# A minibinder for a PASTA domain-containing protein

The target was a PASTA domain-containing protein from Streptomycetaceae.

Target sequence: MAVLPAQMSNSGGRWHLYVPLLNVPVSLWPAHEWPPAAPVPTLAERERVLDALGYSIPAQDEWSWTEDSDIPGNPATRVRLIATVTVRPVAGGTR

Starting minibinder: MKFSKEEQKDIDFLVKKMGLNSEEELIKVVYEVIKKGDLREVLKFFHKKEDIGKFDNLYVKLMQ

The predicted pose of the binder on its target:
């Protein structure tokens, strides 16, 4: 199994990029944070961060954006943006 | 399956966050993830990684 999702979302005023791993505590997931108030990371920045974490985006995949409400079921609450992409471990970078 | 009060709170949150109709529907989703080994269809519902962790905790419990 060489393909898994990576996600980017804004939480606590920062952009976070992480690679969720089933049956692994959240604190141990490969992850990166940008500084508070930083703009949406560029595609190149996201790819460089993922590479540093040991992952690459397959050539045919693109980031997919969805919108979420901060409080479930309450559309009057803050919109939270979520981006997801497929990644795979880079050979020699993840063991 | 018997869940603690804290687990039940997380289950209720997950059902609502994922727009599901029942705990039974959530459990079916978890078994699909167990079968495929992939969170892709679930991630789009959660902007906080800690809430994805709540899903993963349920995954771990149901794998036992």
């Amino acid at each position: 199994m060489a393909v898994l999702p990576a996600q980017m979302s804004n939480s606590g005023g920062r952009w976070h990029l992480y690679v969720p791993l089933l049956n692994v505590p959240v604190s141990l997931w490969p992850a990166h944070e940008w500084p508070p108030a930083a703009p949406v990371p560029t595609l190149a920045e996201r790819e460089r961060v993922l590479d540093a974490l040991g992952y690459s985006i397959p050539a045919q995949d693109e980031w997919s954006w969805t919108e979420d409400s901060d409080i479930p079921g309450n559309p009057a609450t803050r919109v939270r943006l979520i981006a997801t992409v497929t990644v795979r471990p880079v050979a020699g970078g993840t063991r | 399956m018997k869940f603690s009060k804290e687990e039940q709170k997380d289950i209720d949150f997950l059902v609502k966050k994922m727009g599901l109709n029942s705990e039974e529907e959530l459990i079916k989703v978890v078994y699909e993830v167990i079968k495929k080994g992939d969170l892709r269809e679930v991630l789009k519902f959660f902007h906080k990684k800690e809430d994805i962790g709540k899903f993963d905790n349920l995954y771990v419990k149901l794998m036992q």

All structures and outcomes were computed, and none was measured by experiment.

## Helix 4 and the target's L22 and W29

The first variant carried K49->N in binder helix 4, where lysine lay against the target's Y18, V26 and W29. Judged against the starting design, it conferred greatly diminished predicted binding. N49 held no steady contact, the binder shifted, and its K16 and K17 lost contacts too. Asparagine was probably too polar to replace the hydrocarbon stem of lysine.

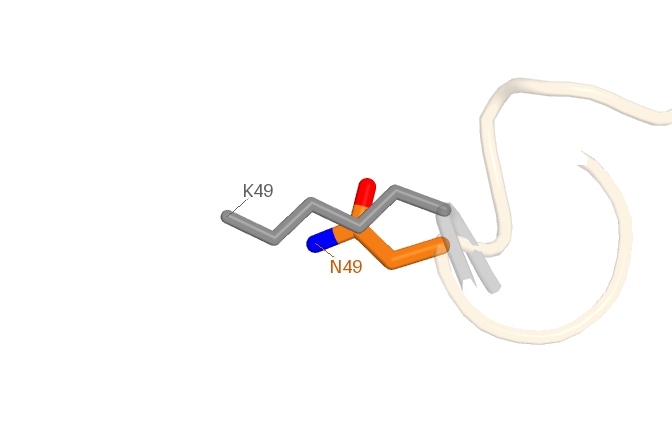
K49->N with the old binder laid onto the new pose, the old side chain gray and the new orange (target residues, when drawn, are blue). Dashes in these pictures mark polar contacts in a single prediction; some don't hold up in repeat predictions, and the text doesn't count them.

K48->R and Y59->M changed a loop residue that grazed target S11 and a ring resting on target L22. The modelled grip was looser than before. R48 only brushed the target and M59 still met L22, but binder K17, V33 and H47 each lost a contact. Neither replacement could be blamed alone.

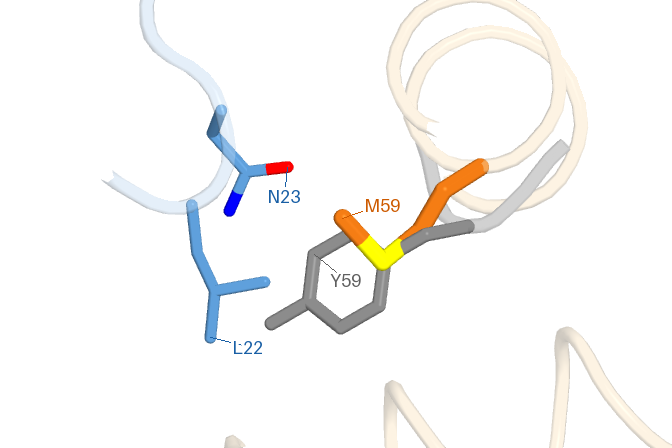
Y59->M beside target L22 and N23.

G53->L enlarged a helix 4 glycine that lightly touched target V26 and W29. This variant was predicted to be a far weaker binder. It had no reliable placement on the target, perhaps because there was no room for leucine where the helix passed so close.

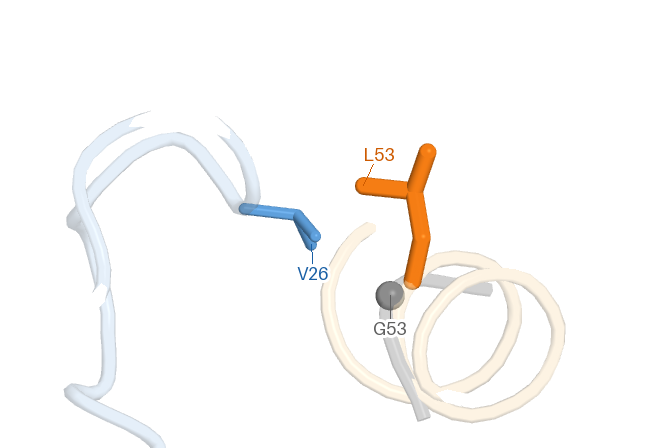
G53->L beside target V26.

D56->N neutralized an aspartate that leaned on target L22 and hydrogen-bonded to the backbone of N23. It conferred improved predicted binding, and the variant became the working design. N56 kept both contacts and added a bond to the backbone of target V24, although binder H47 lost its bond to target D70. An amide can donate as well as accept hydrogen bonds, which likely suited this stretch of loop backbone.

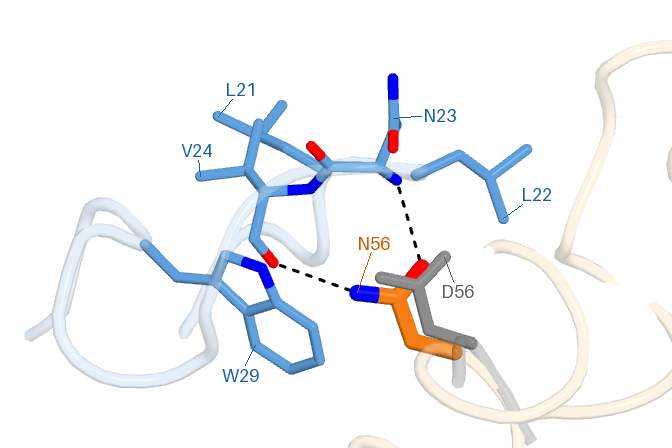
D56->N among target L21, L22, N23, V24 and W29.

## The target's D68 to P72 stretch and aromatic patch

K17->R came with R40->K. In helix 1, K17 had formed a salt bridge with target D68, bonded to the backbone of S69 and rested on P72, while R40 in helix 3 met target P5. The computed grip was tighter, and both replacements were carried forward. R17 added a bond to the backbone of target D70, K40 stayed on P5, and binder H47 lost its bond to target D68. Arginine's extra donors may have helped, but their effect was not isolated.

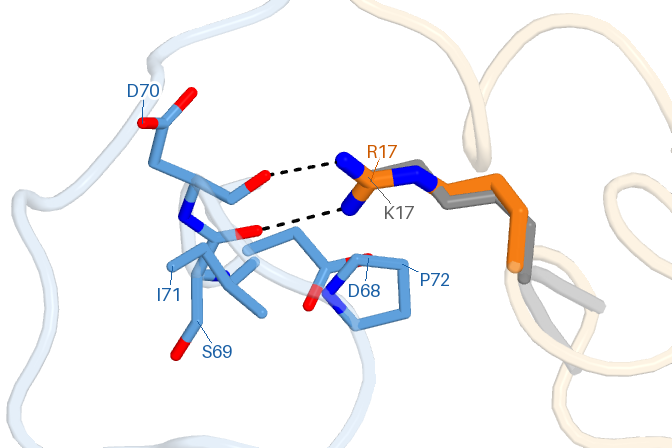
K17->R along target D68 to P72.

K49->L and Y59->W altered the lysine on target Y18, V26 and W29 and the tyrosine on target L22. The variant was expected to bind far more weakly than the working design. No dependable complex emerged, so contacts could not show whether the branched leucine, the larger ring or both were responsible.

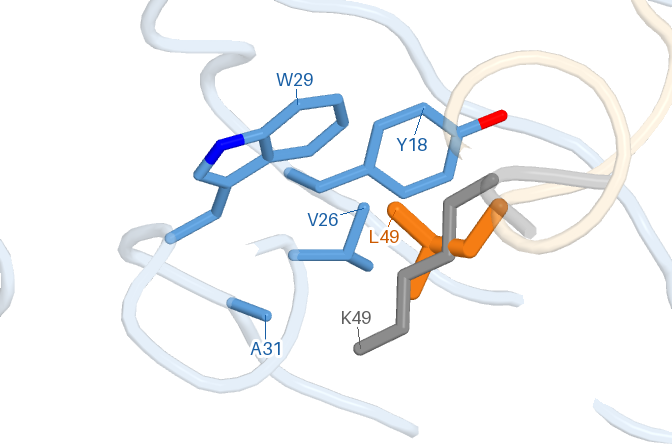
K49->L near target Y18, V26, W29 and A31.

M63->Q replaced a methionine near the end of helix 4 that had no lasting target contact. It conferred essentially no change in predicted binding and was not kept. Q63 hydrogen-bonded to target N23, which binder Y59 now also touched. A bond at the rim may only have repaid the cost of displacing water.

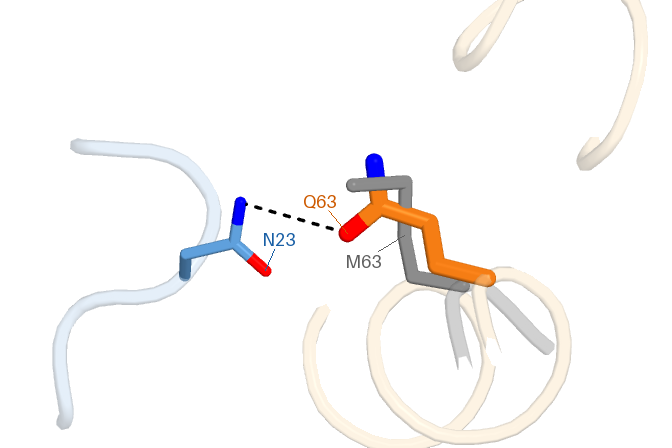
M63->Q beside target N23.

R17->K and K44->V changed the arginine engaging target D68, S69, D70 and P72 and a helix 3 lysine lying on target T66. The modelled grip was about as tight as before, and neither replacement was retained. Both new side chains made only glancing contact, suggesting that the lost interactions were worth less than they appeared.

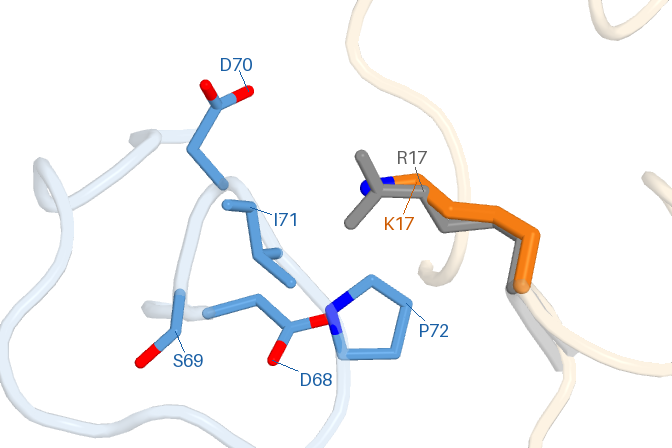
R17->K along target D68 to P72.

K49->P again replaced the lysine covering target Y18, V26 and W29. The variant was the weaker binder in prediction. Proline kept both aromatic contacts but not V26, and its rigid backbone may have fitted the start of helix 4 less well.

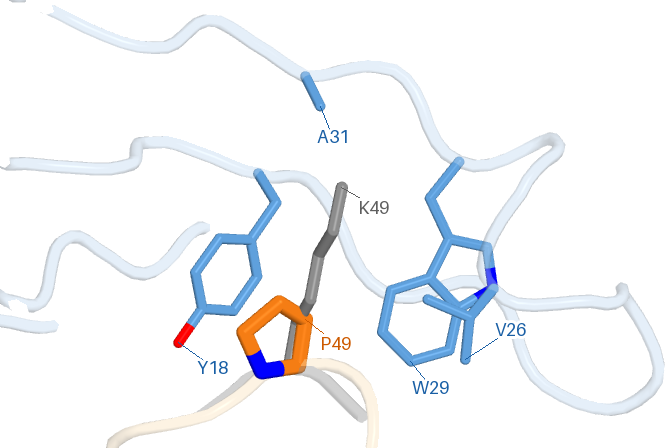
K49->P near target Y18, V26, W29 and A31.

## The target's strands and their flanks

D10->E changed a helix 1 residue with no stable target contact, while F45->H changed a helix 3 ring that skimmed target D68 and I82. Together they conferred improved computed binding and entered the working design. The contacts did not explain the gain: E10 and H45 touched no more than their predecessors, and binder V33 left target L22.

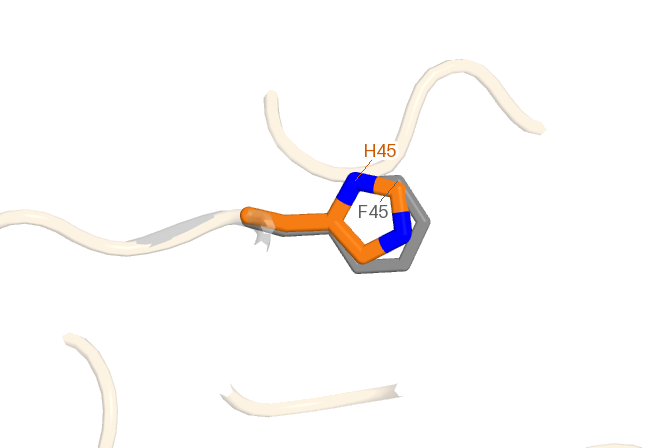
F45->H in the binder.

R17->D reversed the charge facing target D68 and D70, and L39->V shortened a helix 3 residue on target P5 and L22. The predicted grip loosened. V39 kept its partners, whereas D17 traded its former contacts for a salt bridge with target R80, and other contacts rearranged. An acid near two target aspartates was a plausible cause, though valine may have contributed.

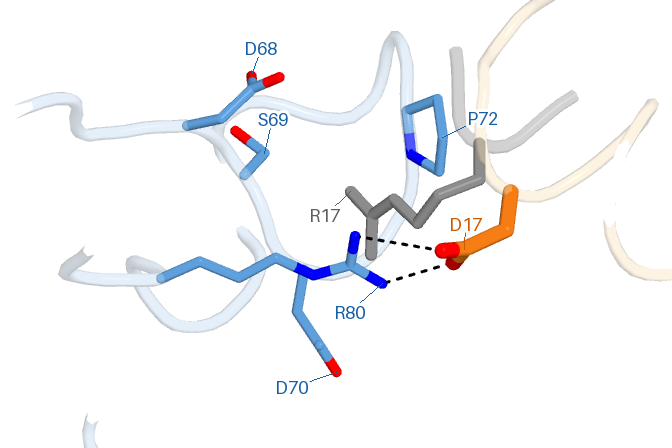
R17->D with target D68, S69, D70, P72 and R80.

K49->V put a small branched side chain where lysine met target Y18, V26 and W29. The variant was predicted to be neither clearly stronger nor weaker, so lysine stayed. V49 held Y18 and W29, and binder N56 also reached W29. Nonpolar contact with these rings seemed to matter more than the charge or the contact with V26.

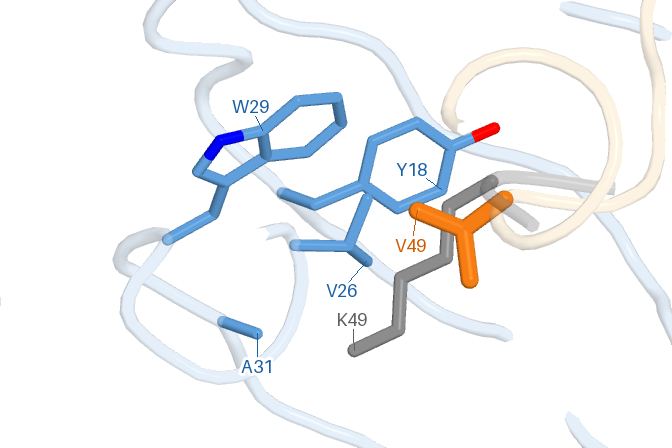
K49->V near target Y18, V26, W29 and A31.

R17->K, facing target D68 to P72, was next paired with L43->F, where leucine nestled against target P5, Q7 and P20. The pair conferred greatly diminished modelled binding. F43 lay on target P20 and L22 instead, K17 kept only P72, and binder I52 lost target Y18. Since R17->K had been tolerated in another pairing, the bulky ring was the likelier cause.

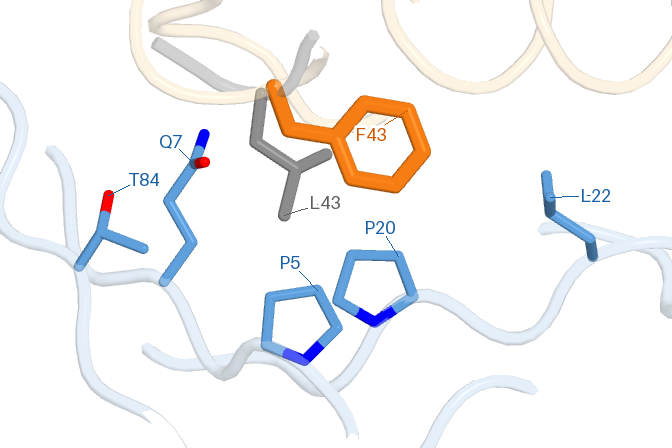
L43->F among target P5, Q7, P20, L22 and T84.

I52->D replaced a helix 4 isoleucine pressed against target Y18 and W29. The computed grip was far looser. No trustworthy binding arrangement was found, probably because a carboxylate is costly to bury against aromatic rings.

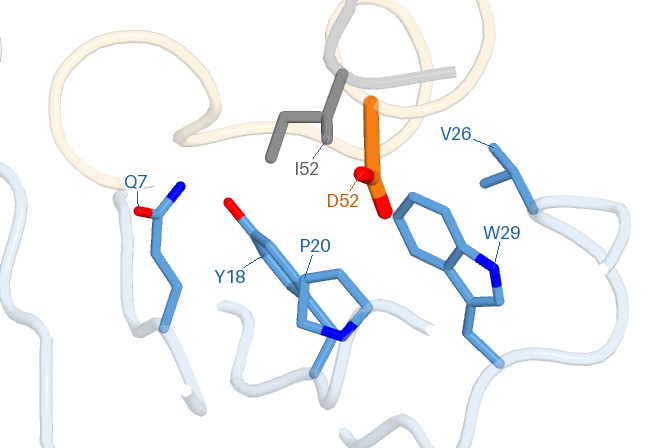
I52->D laid onto the earlier pose, with target Q7, Y18, P20, V26 and W29.

K16->G and R17->Q removed two positive side chains from target P72, one of which also bonded to D68, S69 and D70. The variant was expected to bind about as well as the working design and was not adopted. G16 grazed P72, Q17 only rested on it, and binder H47 switched a hydrogen bond from target D70 to R80. The salt bridge at position 17 therefore appeared dispensable.

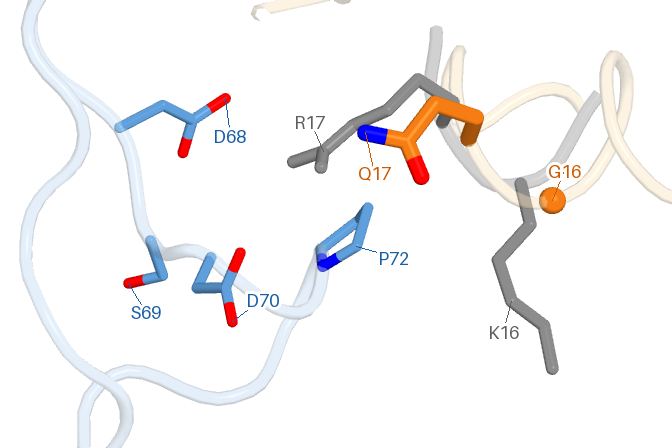
K16->G and R17->Q beside target D68, S69, D70 and P72.

K44->Y changed the lysine on target T66, and H47->A trimmed a loop histidine that bonded to target S9 and D70 and lay on R80 and I82. They conferred diminished predicted binding. Y44 still met T66 and A47 lost only the D70 bond, but binder R17 now sat near the like charge of target R80. Either difference could have mattered.

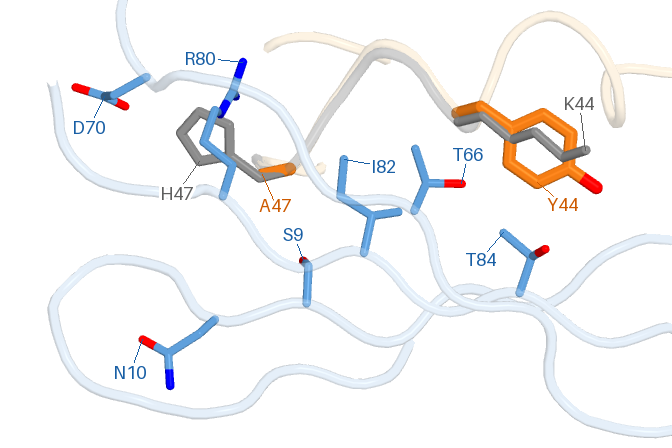
K44->Y and H47->A with target S9, T66, D70, R80 and I82.

I52->Y and Y59->W enlarged the isoleucine on target Y18 and W29 and the tyrosine on target L22. The modelled grip was much looser. The binder could not be placed with confidence, possibly through crowding. Both variants containing W59 fared this way, so Y52 could not be blamed alone.

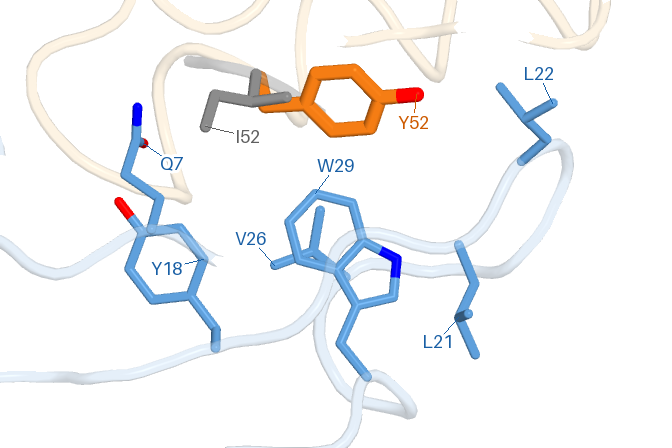
I52->Y among target Q7, Y18, L21, L22, V26 and W29.

## The whole interface

The best design carried D10->E, K17->R, R40->K, F45->H and D56->N. Its interface was modelled with confidence, and its predicted binding was far better than at the start.

Final minibinder: MKFSKEEQKEIDFLVKRMGLNSEEELIKVVYEVIKKGDLKEVLKHFHKKEDIGKFNNLYVKLMQ

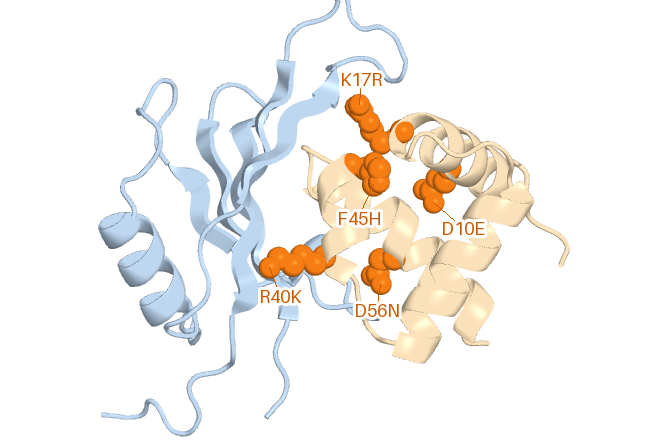
The final complex, with the target pale blue, the binder pale orange and side chains that differ from the start as orange spheres.

The predictions favored a close, largely nonpolar fit of binder helix 4 to target Y18, W29 and L22: lysine or valine at 49, isoleucine at 52, glycine at 53 and tyrosine at 59. They preferred asparagine at 56, bonded to the target's loop backbone, the only gain traced to a single replacement.

Elsewhere they favored binder L43 against target P5, Q7 and P20, and a loop in which F46 and H47 made backbone hydrogen bonds with target Q7 and S9. In the final model, binder K40 also reached target D61, V85 and T86. Position 17 seemed permissive, accepting arginine, lysine or glutamine in at least one setting each, while E10 and H45 helped as a pair for no visible reason.

The predictions argued against asparagine or proline at binder position 49, an acid at 52 and bulk at 53. On the weaker evidence of paired replacements, they also discouraged an acid at 17, alanine at 47, leucine at 49 and larger aromatic side chains at 43, 52 and 59.